Target, a GIY-YIG domain-containing protein from Bacillota: MYYTYMLRCSDNSIYTGMTNNLEKRLNEHKTKSKNGAKYTKSHDVIKLETAWKSKEKSLACKLEYQIKNLTKQQKENLINGEKLSTYLKGKIDCRRYRKI

Starting design, a 79-residue minibinder: NKEREEELFEDFEEFKIRFLANVLNGEVTKKDKKIYKKLKKAAKKKDAKKLLKLLKKYADSFNNKELRKRAKKIAKKFQ

In silico complex, binder last:
Amino acid sequence: MYYTYMLRCSDNSIYTGMTNNLEKRLNEHKTKSKNGAKYTKSHDVIKLETAWKSKEKSLACKLEYQIKNLTKQQKENLINGEKLSTYLKGKIDCRRYRKI
Amino acid sequence: NKEREEELFEDFEEFKIRFLANVLNGEVTKKDKKIYKKLKKAAKKKDAKKLLKLLKKYADSFNNKELRKRAKKIAKKFQ
Repeated sequence: MYYTYMLRCSDNSIYTGMTNNLEKRLNEHKTKSKNGAKYTKSHDVIKLETAWKSKEKSLACKLEYQIKNLTKQQKENLINGEKLSTYLKGKIDCRRYRKI
Repeated sequence: NKEREEELFEDFEEFKIRFLANVLNGEVTKKDKKIYKKLKKAAKKKDAKKLLKLLKKYADSFNNKELRKRAKKIAKKFQ
């Protein structure tokens, strides 16, 4: 199982990533913040905004790529409940993804 | 049946993700953490009957609204 996700950073930026272990990835972000590691302000993660589940690495990579190419406003709209198909119909098979 | 148990464990994986997201947001109480540890232990052992029993017992006890709603939904789905 693979996940494509969006994180809110302390500078209000949106980080997009993919992983096969979102639980571990979220714990890593929490630990880094708690340990006081020297990150730039833009790297401090304050929130998991949204994530999608898919069965294959290639699907998660495709979605990550497509989200990274969206405008910030389009990313904010996805966070606020807009469907992937609004922006990505014809670029990916949106039926292969489920929001968690 | 085995397919049903696999579905339960998959739904609990999503619950774990939402639990950790709420921890990151500072929205989890000590009580919520205690309940979660019991659920996680049963899931780690692949004990579907115990996991479901604990979900039914403790779902309403979560202080966090999202975690309460999600735990209740799982408990109802797998009655």

The target site combined a helix (Leu22, Glu23, Leu26, Asn27, Lys30), strand residues (Tyr3, Ile46, Lys47, Leu48, Lys53) and loop residues (Met1, Val45, Arg98, Ile100). The binder lay against it mainly through helix 1, with Lys40 reaching in from helix 2. All structures and changes in binding were computed, and none was measured.

## Mutant 1: p.Glu10Tyr

Binder Glu10, in helix 1, only grazed target Lys53. Its replacement by tyrosine was predicted to be deleterious, and the mutant could not be placed reliably on the target. Losing a negative charge near Lys53 may have mattered, but so slight a contact explained little.

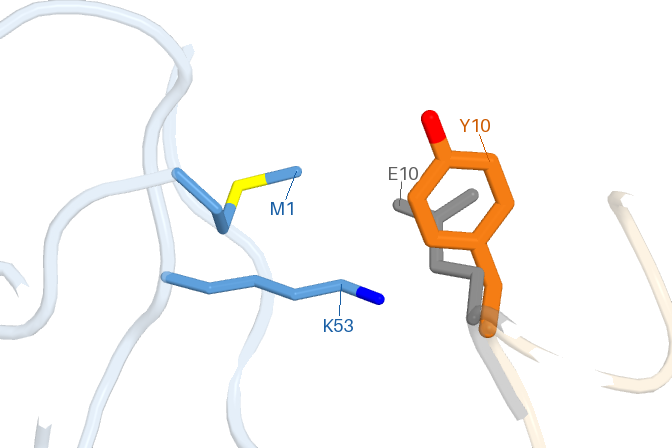
Binder p.Glu10Tyr, with the old side chain in gray, the new one in orange, and target Met1 and Lys53 in blue. The close-ups each come from a single predicted structure, whose polar contacts are dashed; a bond that most other predictions lack is treated as absent in the text.

## Mutant 2: p.Lys16Tyr and p.Ile17Lys

In helix 1, binder Lys16 formed a salt bridge with target Glu23, and binder Ile17 rested against target Tyr3, Leu22 and Ile100. The double mutant ranked lower and gave no dependable binding geometry. A charge in the hydrophobic patch or the loss of the salt bridge could each have been responsible.

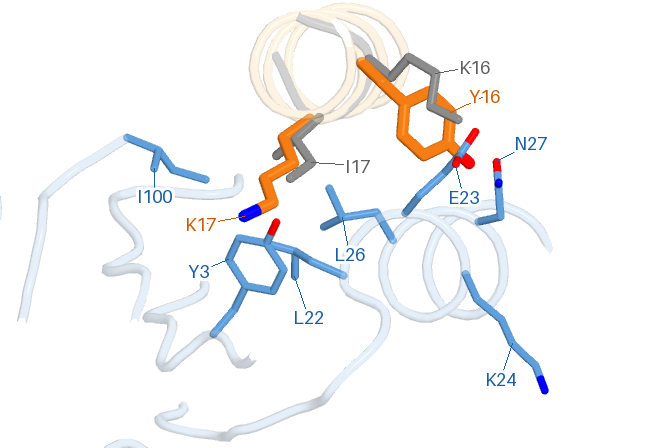
Binder p.Lys16Tyr and p.Ile17Lys, overlaid on the earlier design's pose, near target Tyr3, Leu22, Glu23 and Ile100.

## Mutant 3: p.Leu24Val

Binder Leu24, late in helix 1, lay against target Lys30, Ile46 and Lys47. The valine mutant was predicted to bind more weakly, and its placement was uncertain. In this background, the shorter side chain may have reached those residues less easily.

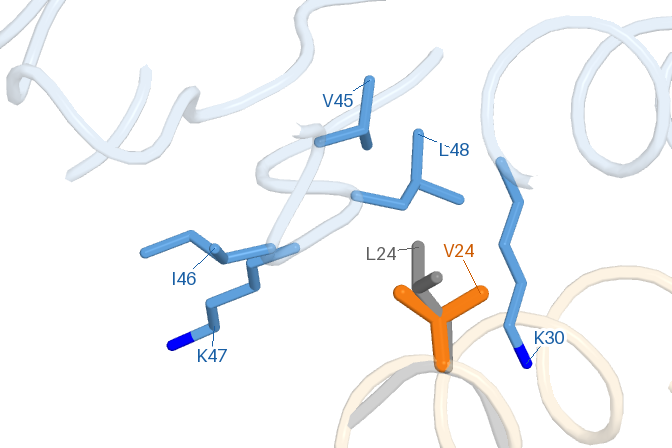
Binder p.Leu24Val beside target Lys30 and Val45 to Leu48.

## Mutant 4: p.Glu14Phe

Binder Glu14, in helix 1, formed salt bridges with target Lys53 and Arg98 and touched Ile100. Phenylalanine here was predicted to be strongly deleterious. No reliable complex emerged, probably because an uncharged ring could not pair with either basic residue.

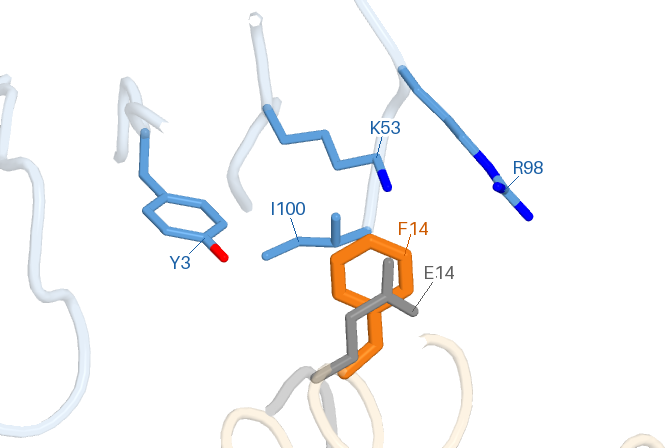
Binder p.Glu14Phe among target Tyr3, Lys53, Arg98 and Ile100.

## Mutant 5: p.Asn25Gln

Binder Asn25, in helix 1, leaned on target Lys47. With glutamine the modelled interaction got stronger, and this mutant replaced the starting sequence as the working design. Gln25 kept that contact and added a hydrogen bond to the backbone of target Ile46, plausibly because the extra methylene extended the amide's reach.

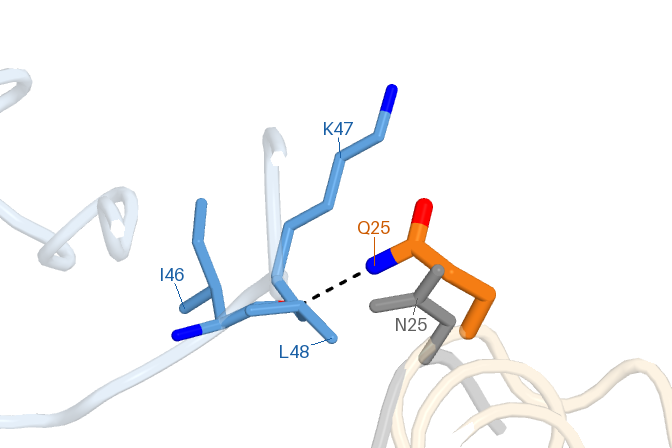
Binder p.Asn25Gln next to target Ile46, Lys47 and Leu48.

## Mutant 6: p.Phe78Tyr

Binder Phe78, in helix 4, had no consistent contact with the target. Tyrosine was predicted to be neutral and was not retained. Its added hydroxyl likewise found no target partner.

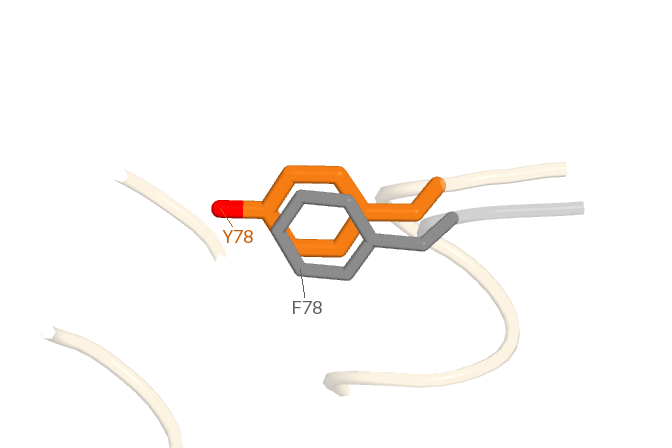
Binder p.Phe78Tyr, with no target residue close enough to draw.

## Mutant 7: p.Ala21Ile

Binder Ala21, in helix 1, sat against target Leu48. The isoleucine mutant ranked far lower and lacked a well-defined pose. A bulky, branched side chain probably did not fit where the helix approached the strand so closely.

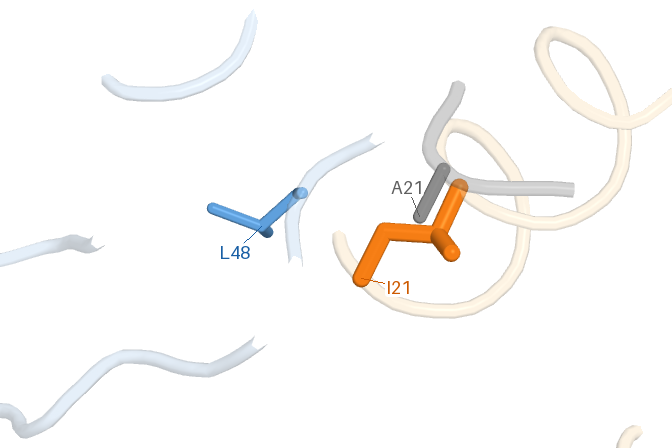
Binder p.Ala21Ile opposite target Leu48.

## Mutant 8: p.Leu20Ala

In the working design, binder Leu20 of helix 1 contacted target Glu23 and Leu26. Trimming it to alanine was predicted to be highly beneficial, and the mutation was carried forward.

Ala20 kept both partners. Binder Val23 gained contact with target Lys30, and binder Leu24 with target Ile46 and Lys47, although binder Gln25 lost its hydrogen bond. The smaller side chain may have let the end of the helix settle more snugly onto the site.

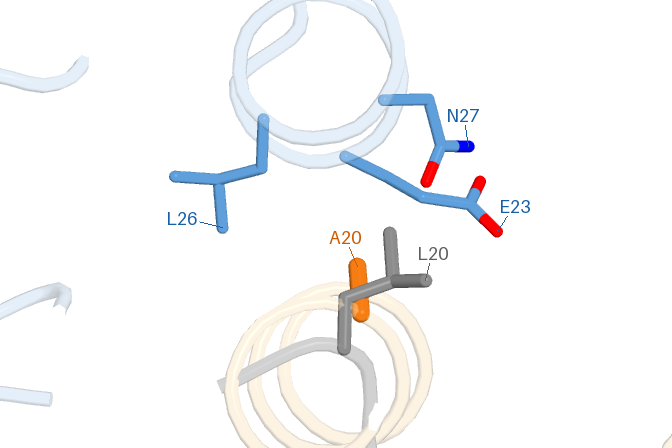
Binder p.Leu20Ala facing target Glu23, Leu26 and Asn27.

## Mutant 9: p.Lys72Met

Binder Lys72 lay in helix 4, away from the interface. Methionine was predicted to be harmless but was not adopted. It also stayed clear of the target, which likely explained the lack of effect.

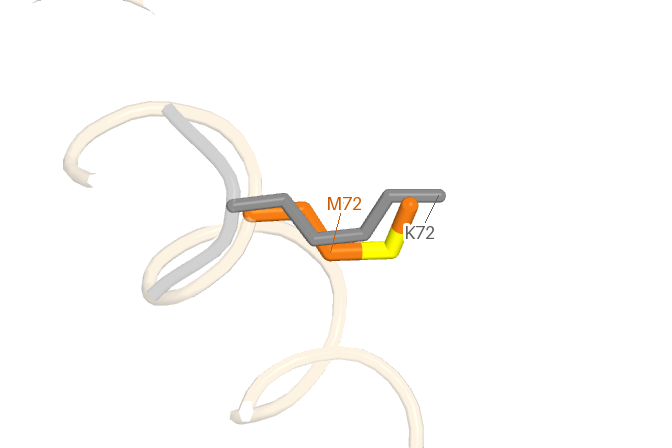
Binder p.Lys72Met, with no target residue in drawing range.

## Mutant 10: p.Lys41Ala and p.Ala43Ser

Neither Lys41 nor Ala43, in binder helix 2, made a lasting target contact. The mutant ranked about level with the working design, which stayed unchanged. The new residues did not engage the target either.

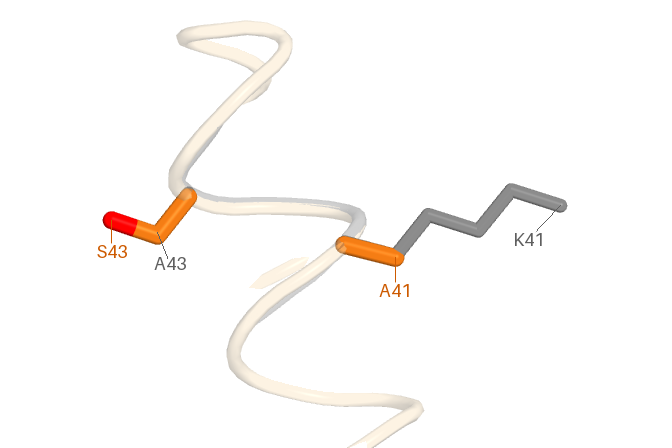
Binder p.Lys41Ala and p.Ala43Ser, with no target residue near enough to show.

## Mutant 11: p.Glu10Asp, p.Leu24Val and p.Tyr36Leu

Binder Glu10 now had no regular partner, while binder Leu24 touched target Lys30, Val45, Ile46 and Lys47. Binder Tyr36, in helix 2, was hydrogen-bonded to target Glu23. Together the mutations were predicted to be neutral, and none was kept.

Asp10 brushed target Lys53, and Leu36 did not hold on to the target. Val24 lost target Lys47 but kept the other contacts and formed a backbone hydrogen bond to target Lys30. Valine had ranked lower in mutant 3, so the newer background or the accompanying mutations may have offset its cost.

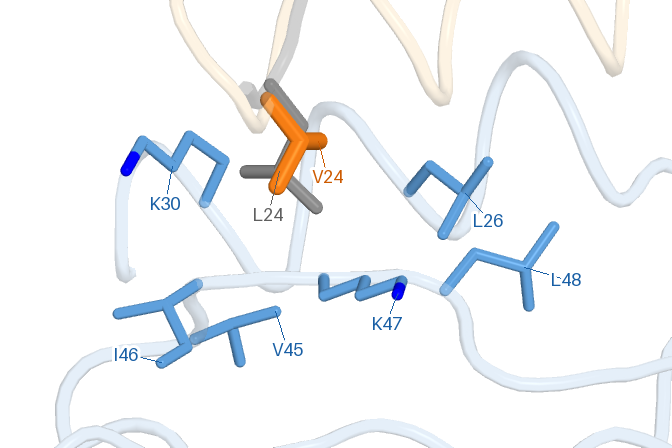
Binder p.Leu24Val with target Leu26, Lys30 and Val45 to Leu48.

## Mutant 12: p.Gln25Phe

At this stage binder Gln25 contacted only target Lys47. With phenylalanine, the modelled interaction got much weaker.

The ring spread across target Leu26, Lys30, Val45, Ile46 and Lys47, and the binder shifted. Binder Arg18 gained a hydrogen bond to the backbone of target Ile100, and binder Leu24 met target Leu26 and Asn27. However, binder Lys16 lost its packing and salt bridge with target Glu23, and binder Ala20 left target Leu26. Accommodating the ring apparently cost more than the new contacts returned.

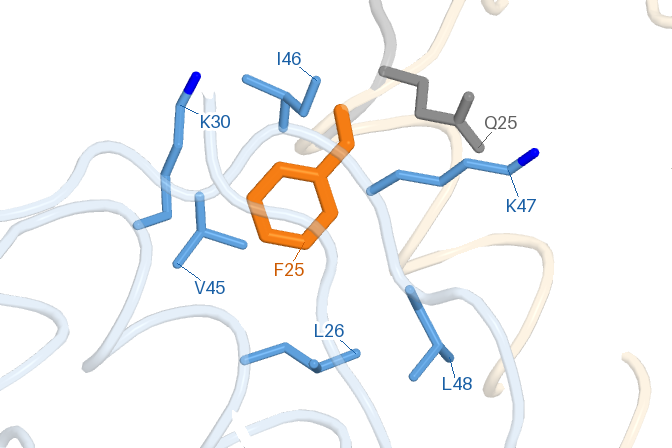
Binder p.Gln25Phe beside target Leu26, Lys30 and Val45 to Leu48.

## Mutant 13: p.Leu24Trp and p.Lys40Arg

Binder Leu24 nestled against target Lys30 and Val45 to Lys47, and binder Lys40 formed a salt bridge with target Glu23. The pair of mutations was predicted to be harmful.

Trp24 exchanged target Lys47 for Leu26, and Arg40 did not maintain the salt bridge. Binder Ala20 and Val23 lost their packing, although binder Gln25 recovered its hydrogen bond. The large indole may have propped the helix away, but its effect could not be separated from that of the arginine.

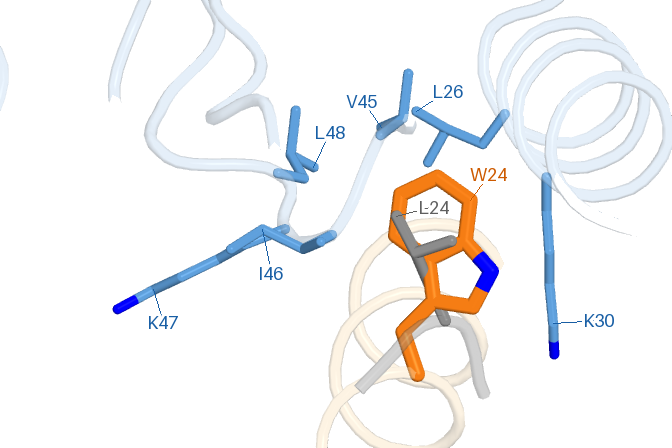
Binder p.Leu24Trp near target Leu26, Lys30 and Val45 to Leu48.

## Mutant 14: p.Val23Ala and p.Lys33Glu

Binder Val23, in helix 1, rested on target Lys30, whereas binder Lys33, in helix 2, had no stable target partner. The mutant was predicted to bind more tightly and became the working design. Ala23 only skimmed Lys30 and Glu33 remained off the interface, so the contacts did not explain the gain, and neither mutation could be credited alone.

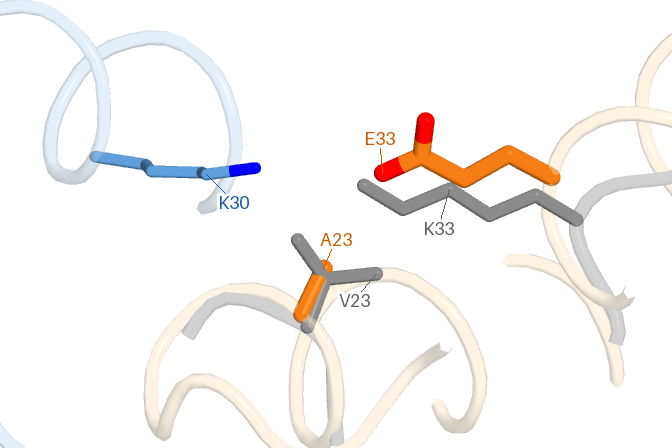
Binder p.Val23Ala and p.Lys33Glu with target Lys30.

## Mutant 15: p.Lys16Ala, p.Tyr36Phe and p.Asp60Gly

Binder Lys16 now touched target Glu23 without a salt bridge, and binder Tyr36 was hydrogen-bonded to the same residue. Binder Asp60, in helix 3, lay outside the interface. The mutant ranked higher, and all three mutations entered the working design.

Ala16 still contacted target Glu23, Phe36 only grazed it, and Gly60 had no target partner. Elsewhere, binder Glu13 gained packing and a hydrogen bond with target Tyr3. Less bulk around target Glu23 may have allowed this, though no single mutation was isolated.

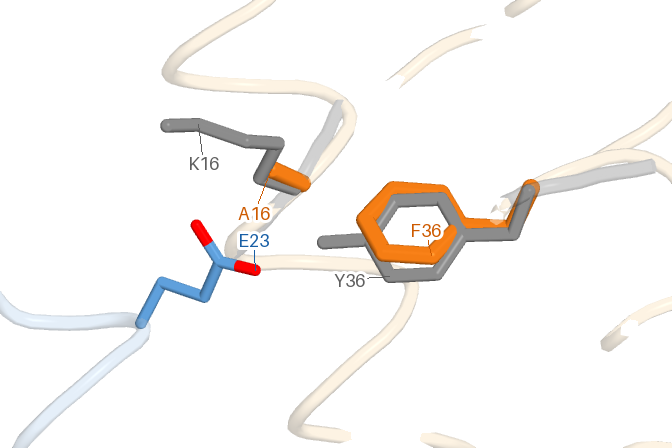
Binder p.Lys16Ala and p.Tyr36Phe around target Glu23.

## Mutant 16: p.Ala23Glu

Binder Ala23 made only marginal contact with target Lys30. Glutamate was predicted to be neutral and was not carried forward. It lay along Lys30 and formed a salt bridge with it, but the cost of ordering and partly desolvating two flexible, charged side chains may have cancelled any benefit.

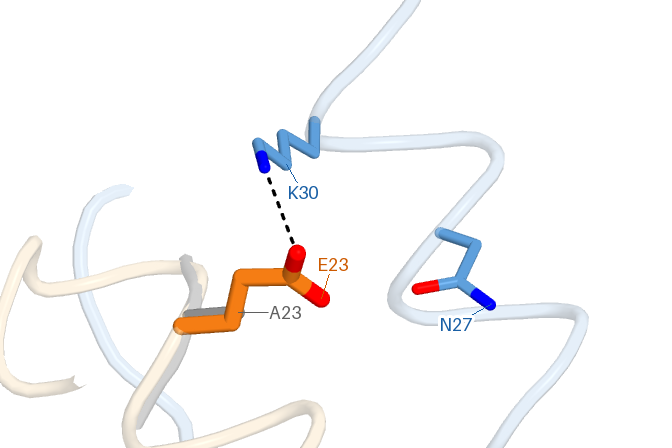
Binder p.Ala23Glu near target Asn27 and Lys30.

## Mutant 17: p.Leu24Glu

Binder Leu24 was seated against target Lys30, Ile46 and Lys47. The glutamate mutant was predicted to bind far more weakly. Glu24 made only glancing contacts with target Leu26, Lys30 and Val45 to Leu48, although binder Gln25 regained its hydrogen bond to target Ile46. Despite the two lysines, this patch seemed to call for nonpolar packing rather than an opposite charge.

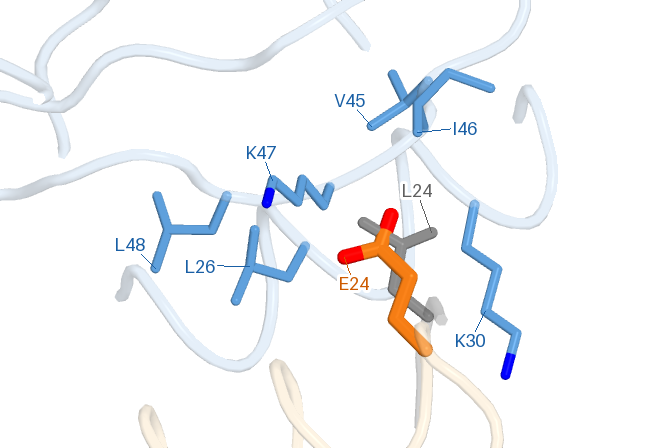
Binder p.Leu24Glu among target Leu26, Lys30 and Val45 to Leu48.

## The final design

The best design was mutant 15, which ranked far higher than the start and had a confidently predicted interface. It carried p.Lys16Ala, p.Leu20Ala, p.Val23Ala, p.Asn25Gln, p.Lys33Glu, p.Tyr36Phe and p.Asp60Gly.

Final sequence: NKEREEELFEDFEEFAIRFAANALQGEVTKKDEKIFKKLKKAAKKKDAKKLLKLLKKYAGSFNNKELRKRAKKIAKKFQ

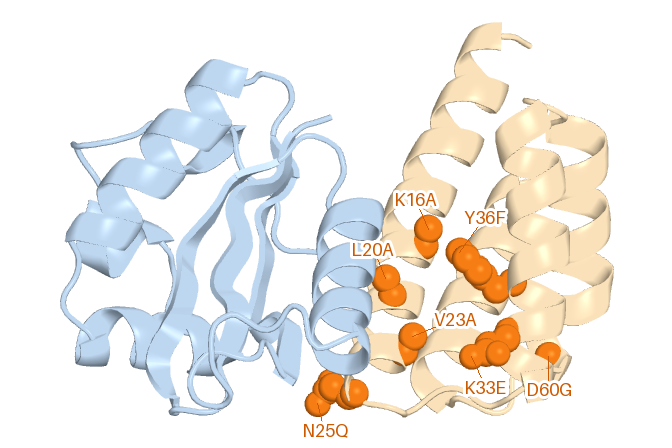
The whole final complex, with the target in pale blue, the binder in pale orange and the side chains that differ from the start as orange spheres.

## What the predictions favored

The predictions favored an interface carried by binder helix 1, with an acid at position 14 for target Lys53 and Arg98, and a medium-sized aliphatic residue at 24 for target Lys30, Ile46 and Lys47. Alanine was preferred at binder positions 20 and 21, facing the target helix and Leu48 respectively. Glutamine was preferred at 25, even though its hydrogen bond did not persist.

The best design also placed binder Ile17 in the patch formed by target Tyr3, Leu22 and Ile100, binder Glu13 against target Tyr3, and binder Ala16 and Lys40 at target Glu23, although none of these positions was tested alone.

Mutations confined to positions off the interface, and an extra salt bridge to target Lys30, brought no predicted gain. The predictions argued against aromatic residues at binder positions 10, 14 and 25, bulk at 21 and a negative charge at 24. Less certainly, because each came with a second mutation, they also argued against lysine at 17 and tryptophan at 24.